# Fitting a minibinder to a DUF3231 family protein

The binder covers a helical surface of a DUF3231 family protein from Bacillaceae, where hydrophobic side chains lie among polar and charged ones. All structures and binding effects here are model predictions, and experiments might disagree.

Target: MKDKNPISSSEVGTLWLTYQEKTMILRVLEYFIEKSDDQQAKNIMGGLWQQLSYYVTKIKKIFQEQGVAIPIGFNQEDVNLEAPKLYDNGFDIMFIRILKEISMGMYTLNMNMAYQDEVMEIYEGLTSVTQKVYKLSTLYLLEKGILTLPPKVTMPTSTAFIKNKAI

Starting binder, 79 residues: SSRLAMETLEFLLYILDDAEENGDRYSLSQLEFIFQQAKQILPKVLKSDDDDDDDNDEIRKKAIEVIRQALEKMAEYFS

Computed backbone of the complex, before any changes:
Amino acid sequence: MKDKNPISSSEVGTLWLTYQEKTMILRVLEYFIEKSDDQQAKNIMGGLWQQLSYYVTKIKKIFQEQGVAIPIGFNQEDVNLEAPKLYDNGFDIMFIRILKEISMGMYTLNMNMAYQDEVMEIYEGLTSVTQKVYKLSTLYLLEKGILTLPPKVTMPTSTAFIKNKAI
Amino acid sequence: SSRLAMETLEFLLYILDDAEENGDRYSLSQLEFIFQQAKQILPKVLKSDDDDDDDNDEIRKKAIEVIRQALEKMAEYFS
């Protein structure tokens, strides 16, 4: 059986926020998947939904084992799957991609405050899923021609090399 | 499209392996979802006009592997 130190306040705090954020994103994914007419988009969002569901369950189990009250979070009563399609033209994948930009940074910071093996494993897994979904969503948007790219910079054709000090 | 298909299949294999590495088990409906995603990708690859044999062969092998693993895990529910 486990014989480990009590969960730290930092770990409870990061898991608490992660649980609420991911239960919210699950509801958004359910709506996006329900309304999507694009199987490629459904595959990306469906895979993310599967993985987030799995990690939400692991967080809930940690709260139960540690005697931490489980936050209410967001459940299926918080989404209306019969609502009309509100977003189109790849907005769903664009939205997910932006969220994964934020998530990549947050899980790394959360990992810095993790001391229990189970908590470290959650943030490792969430980071890996986030990186894979970010790559998939980027490839999807590039193939559809709807990713907004920064302006291209014309590089000099000179043979002079660029100095590393430019003030 | 071929790169997106391959990356999607690699993600599906990651999902299948992730629970097993943690000593966990997906539900039958979760496994069926993964199976259906790989199954859906496979006909697109087989009907592609792009005749780059190396890329299409890799995608076909990967899709079949996802399907095989998903079916194996689903079959464990009935043994």

Each trial alters the template, the best design so far. Replaced residues are the binder's, and the partners they touch are the target's.

## Trial 1: E7P/D18M/A19Y

Problem: In helix 1, Glu7 forms a salt bridge with target Lys135, Asp18 hydrogen-bonds to Tyr55, and Ala19 touches Tyr54. Explain briefly how E7P/D18M/A19Y changes binding.

Solution: It erodes predicted binding, and the template stays. No reliable pose emerges. Proline may disturb the helix, and methionine cannot match aspartate's hydrogen bonding.

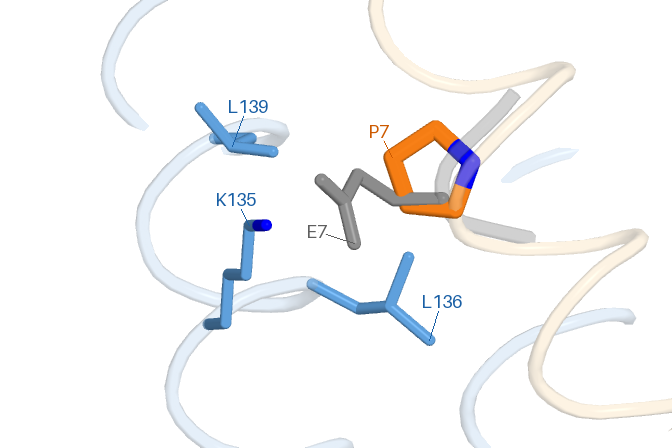
E7P near target Lys135, Leu136 and Leu139, with the old side chain gray, the new orange and target residues blue. In every panel, a dashed line is a polar contact in that particular model; the text counts only contacts that most of the models share.

## Trial 2: T8V/F11L/I41A

Problem: Phe11 lies against target Gly47, Gln51, Val129, Lys132, Val133 and Leu136; Thr8 and Ile41 graze Asn43. Does T8V/F11L/I41A strengthen binding?

Solution: No, predicted binding gets much weaker. The complex cannot be placed confidently. Leucine may underfill the ring's space, though the other replacements could contribute.

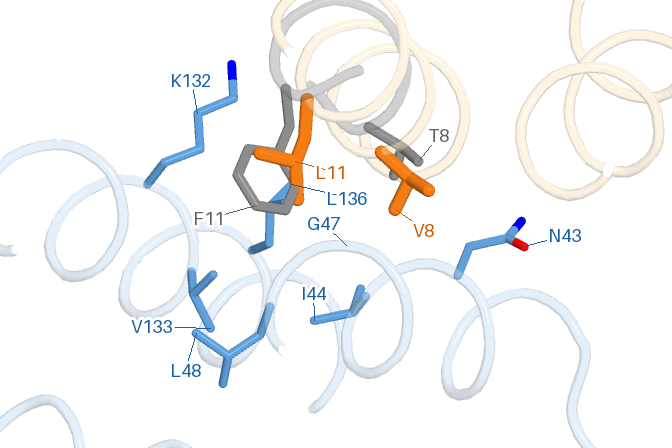
F11L and T8V near target Asn43, Gly47, Val133 and Leu136.

## Trial 3: L12F

Problem: Leu12, in helix 1, has no lasting target contact. Evaluate the effect of L12F on affinity.

Solution: Predicted affinity increases, making this the template. Phe12 reaches target Asn43, probably because the ring spans a gap leucine cannot. Binder Gln37 also gains a hydrogen bond to Gln39.

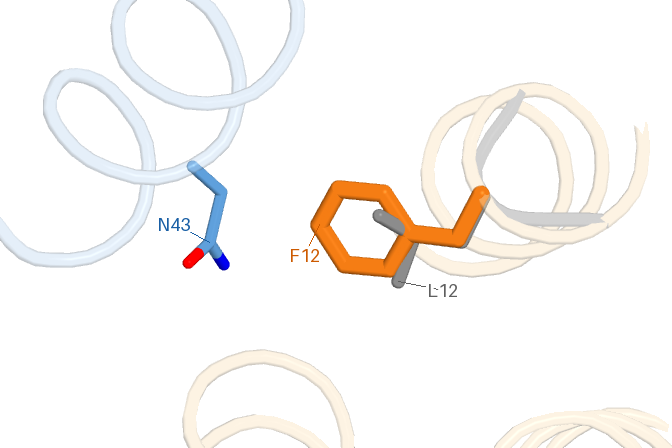
L12F beside target Asn43.

## Trial 4: F11V/Q30K/F33Y

Problem: Phe11 occupies the patch around target Val133. In helix 2, Gln30 hydrogen-bonds to Gln50 and Phe33 covers Gly46. Statement: F11V/Q30K/F33Y would impair recognition. True?

Solution: True, predicted recognition is severely impaired. No dependable pose remains to interpret, but shrinking position 11 is again a suspect.

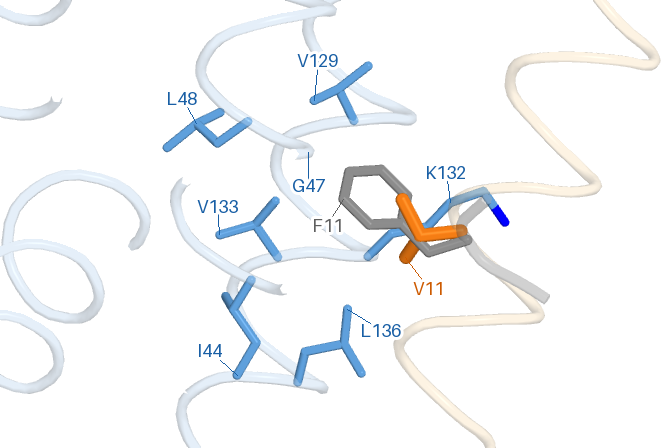
F11V, overlaid on the template's pose, near target Gly47, Val133 and Leu136.

## Trial 5: L4V/F11N/D24F

Problem: Leu4 touches target Gln40 and Tyr140, Phe11 retains its patch, and loop residue Asp24 hydrogen-bonds to Tyr54. Classify binding after L4V/F11N/D24F as increased, decreased or unchanged.

Solution: Decreased, in the prediction. The binder sits differently: Asn11 meets target Gln50 and Tyr54, Val4 loses contact, and Phe24 skims Gln76. Polar asparagine probably suits the original patch poorly.

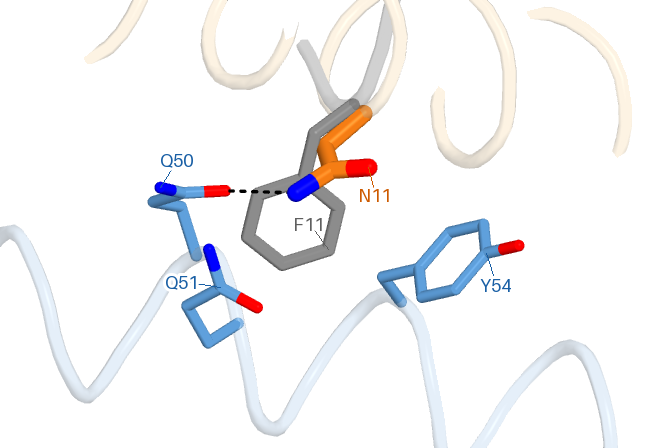
F11N near target Gln50, Gln51 and Tyr54, with the old binder overlaid on the new pose.

## Trial 6: A19G/N22M/Q37G

Problem: Ala19 touches target Tyr54, Asn22 hydrogen-bonds to it, and Gln37 contacts Gln39 and Asn43. Does A19G/N22M/Q37G loosen the binder's hold?

Solution: No, the modelled hold becomes firmer, and all three carry forward. The new residues make little contact, but binder Thr8, Ile15 and Gln30 gain packing. Removing Gln37's side chain may let the helices settle differently.

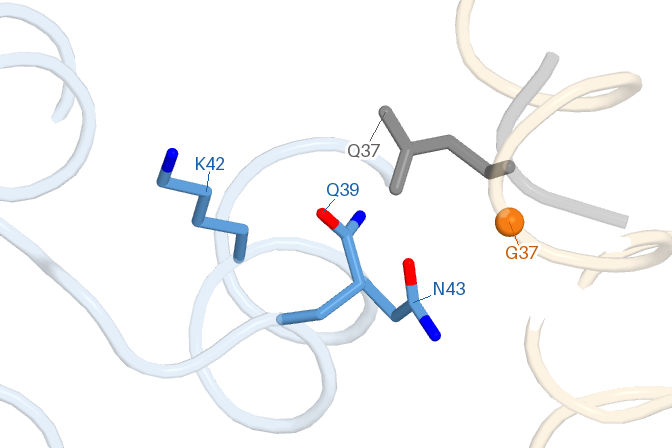
Q37G near target Gln39, Lys42 and Asn43.

## Trial 7: T8H/E21Y/F33Y

Problem: Thr8 touches target Asn43, Glu21 brushes Tyr54, and Phe33 covers Lys42, Asn43 and Gly46. Explain how T8H/E21Y/F33Y changes binding.

Solution: It sharply erodes predicted binding. His8 reaches target Gln40, Ile44 and Leu136, and Tyr21 meets Tyr54, but Tyr33 loses its packing. Its hydroxyl may fit poorly against the target helix.

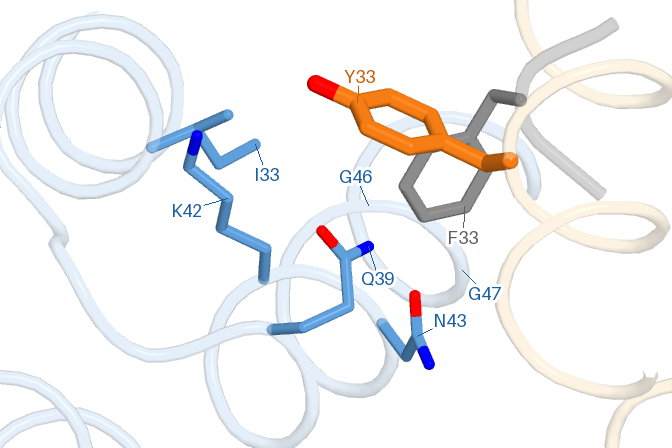
F33Y near target Lys42, Asn43, Gly46 and Gly47.

## Trial 8: Y14R/I15L

Problem: In helix 1, Tyr14 hydrogen-bonds to target Ser128 and rests on Gln51, Val129 and Lys132; Ile15 touches Gly47, Gln50 and Gln51. Does Y14R/I15L strengthen binding?

Solution: No, computed binding weakens. Leu15 keeps the same partners, while Arg14 adds hydrogen bonds to Gln51 and the Gly125 backbone but leaves Lys132. These bonds may not compensate for the lost aromatic surface.

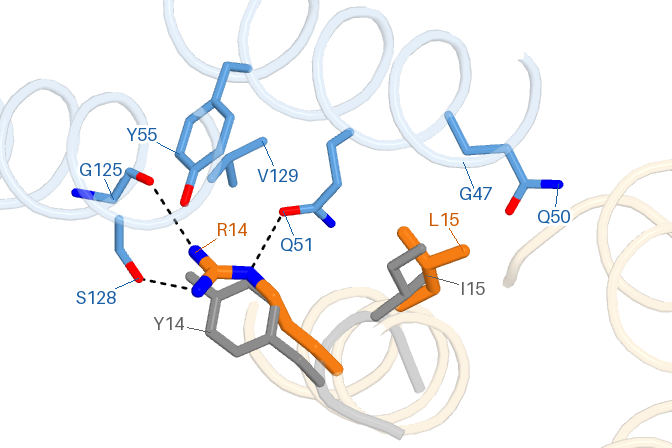
Y14R and I15L near target Gly47, Gln51, Ser128 and Val129.

## Trial 9: G19A/E21K/Y26Q

Problem: Gly19 has no steady partner, Glu21 grazes target Tyr54, and loop residue Tyr26 grazes Gln50. Evaluate the effect of G19A/E21K/Y26Q on affinity.

Solution: Expected affinity increases, giving a new template. Ala19 and binder Met22 meet Tyr54, and Asp18 hydrogen-bonds to Gln51 and Tyr55; Lys21 and Gln26 make no lasting contact. Alanine may steady the helix, though its contribution is not isolated.

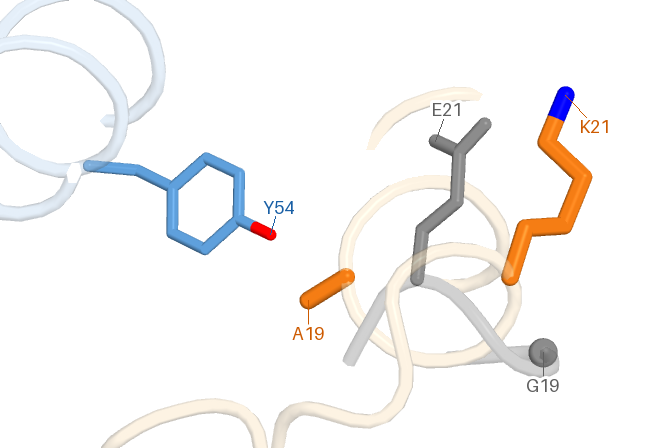
E21K and G19A near target Tyr54.

## Trial 10: I15A/D24N/F33M

Problem: Ile15 touches target Gly47 and Gln51, Asp24 bonds to Tyr54 and Lys58, and Phe33 covers Asn43, Gly46, Gly47 and Gln50. Statement: I15A/D24N/F33M would impair recognition. True?

Solution: True, modelled recognition suffers. Ala15 leaves Gly47, neutral Asn24 loses the salt bridge and hydrogen bond, and Met33 touches only Gly46 and Trp49. Any of these losses could matter.

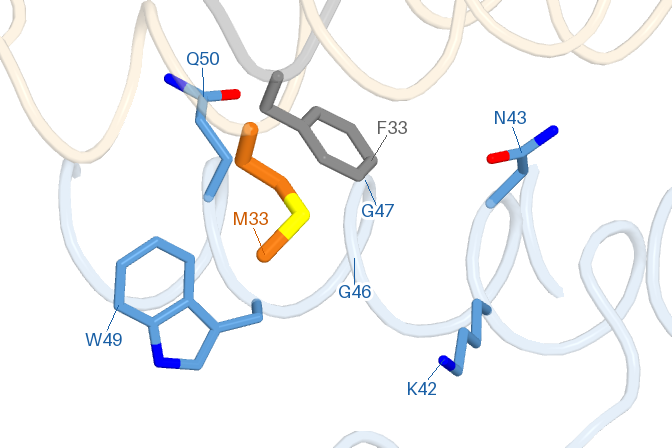
F33M near target Gly46, Gly47, Trp49 and Gln50.

## Trial 11: S1G

Problem: The backbone of terminal Ser1 hydrogen-bonds to target Glu143. Classify the effect of S1G on binding.

Solution: Predicted binding is increased, and Gly1 joins the template. The same bond persists, so the contacts do not explain the gain.

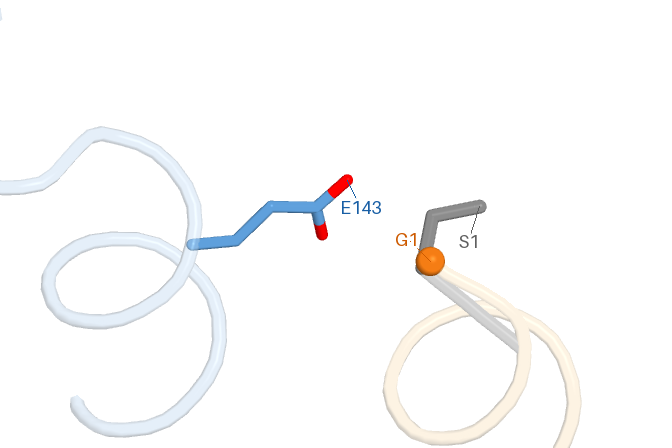
S1G beside target Glu143.

## Trial 12: D18E

Problem: Asp18 hydrogen-bonds to target Gln51 and Tyr55. Does D18E loosen the hold?

Solution: Yes, the predicted hold is greatly reduced. Glu18 scarcely reaches those partners, and binder Gln30 and Phe33 lose contacts too. The charge is unchanged, so the extra methylene probably misplaces the carboxylate.

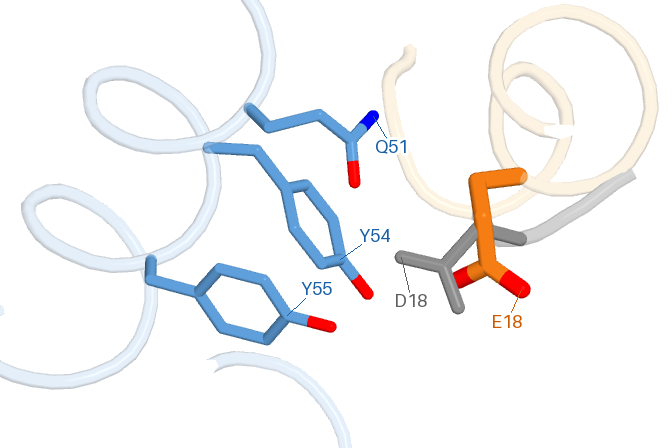
D18E near target Gln51, Tyr54 and Tyr55.

## Trial 13: A19S

Problem: Ala19 rests against target Tyr54. Explain how A19S changes binding.

Solution: It erodes computed binding. Ser19 only brushes the ring, and binder Asp24 loses its salt bridge to Lys58. Since an earlier template tolerates glycine here, the added hydroxyl may matter more than the lost packing.

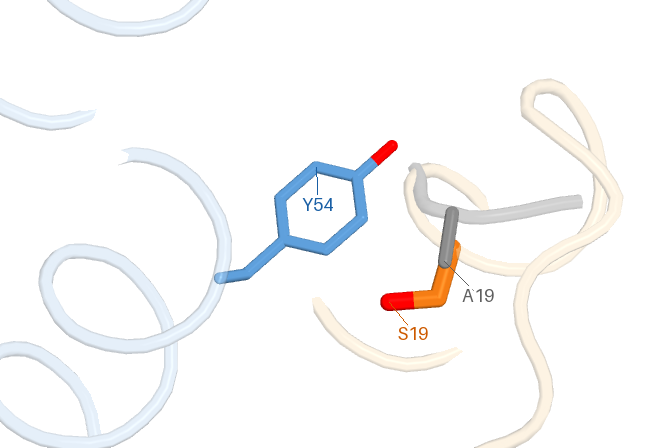
A19S beside target Tyr54.

## Trial 14: F11I

Problem: Phe11 contacts target Gly47, Lys132, Val133 and Leu136. Does F11I strengthen binding?

Solution: No, predicted binding gets far weaker. Ile11 keeps the other partners but loses Gly47. This lone replacement suggests that hydrophobicity is not enough: the ring's reach appears necessary to bridge the target helices.

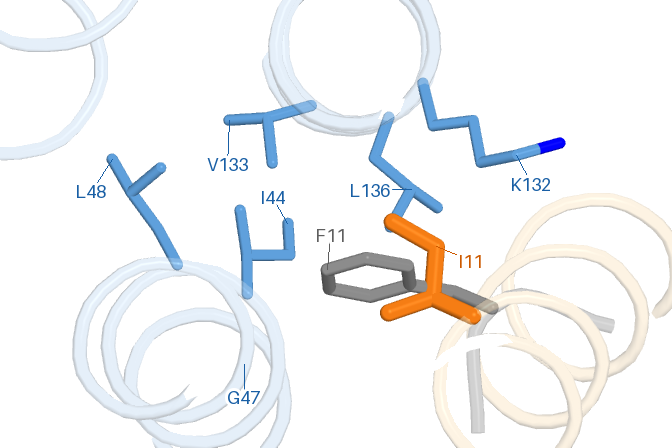
F11I near target Gly47, Lys132, Val133 and Leu136.

## Trial 15: T8I/Q40S

Problem: Thr8 touches target Asn43, and binder Gln40, in helix 2, touches target Gln39. Evaluate the effect of T8I/Q40S on affinity.

Solution: Predicted affinity increases, and both enter the template. Ile8 extends its packing to target Gln40 and Ile44, while Ser40 adds a hydrogen bond to Asn43. Either could supply the gain.

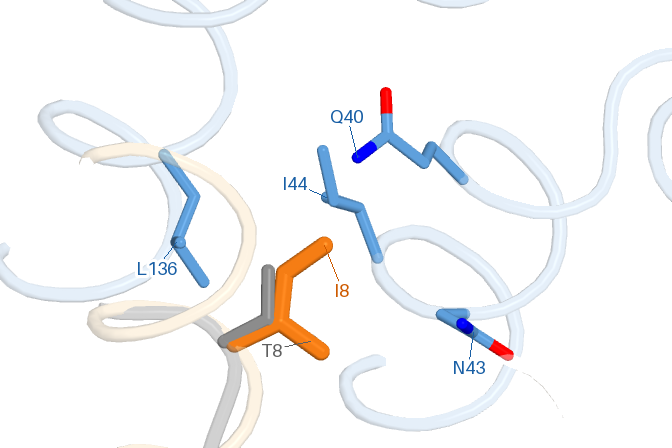
T8I near target Gln40, Asn43, Ile44 and Leu136.

## Trial 16: D18E/E65K/M74T

Problem: Asp18 still bonds to target Gln51 and Tyr55; Glu65 and Met74, in helix 3, have no steady partners. Statement: D18E/E65K/M74T would impair recognition. True?

Solution: True, predicted recognition is impaired. Glu18 again loses the hydrogen bonding, while Lys65 and Thr74 stay out of contact. Given trial 12, glutamate is the likely cause.

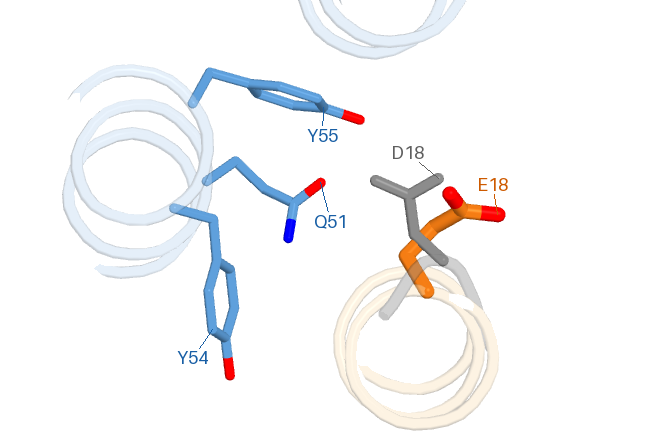
D18E beside target Gln51, Tyr54 and Tyr55.

## What this target wants

The best design, from trial 15, carries S1G/T8I/L12F/E21K/N22M/Y26Q/Q37G/Q40S. Its predicted binding far exceeds the starting binder's, and its interface is confidently modelled.

Final binder: GSRLAMEILEFFLYILDDAEKMGDRQSLSQLEFIFQGAKSILPKVLKSDDDDDDDNDEIRKKAIEVIRQALEKMAEYFS

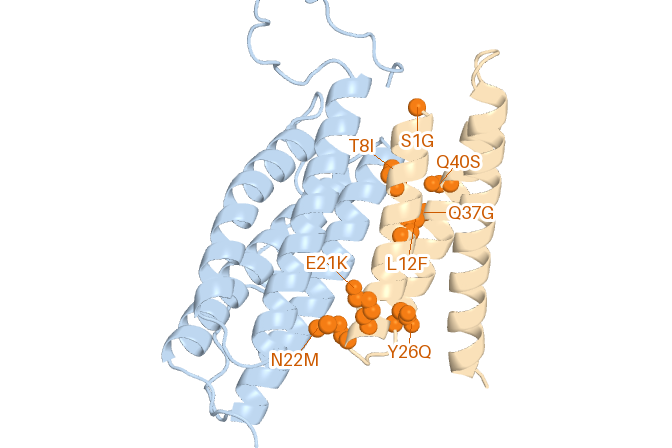
The final complex, with the target pale blue, the binder pale orange and side chains that differ from the start as orange spheres.

The predictions most clearly favor binder Phe11 between target Gly47 and Leu136, and short, acidic Asp18 against Gln51 and Tyr55. Single replacements also support a ring at 12 over Asn43, alanine at 19 against Tyr54, and glycine at 1.

Evidence from combined replacements is less certain. It favors binder Ile8 near target Ile44, aromatic Tyr14 over Val129, Ile15 and Phe33 over Gly47, acids at 7 and 24 facing Lys135 and Lys58, and small residues at 37 and 40.

The predictions argue against smaller side chains at binder position 11, a longer acid at 18, serine at 19 and, more tentatively, tyrosine at 33. On this surface, even chemically conservative replacements can spoil the modelled fit.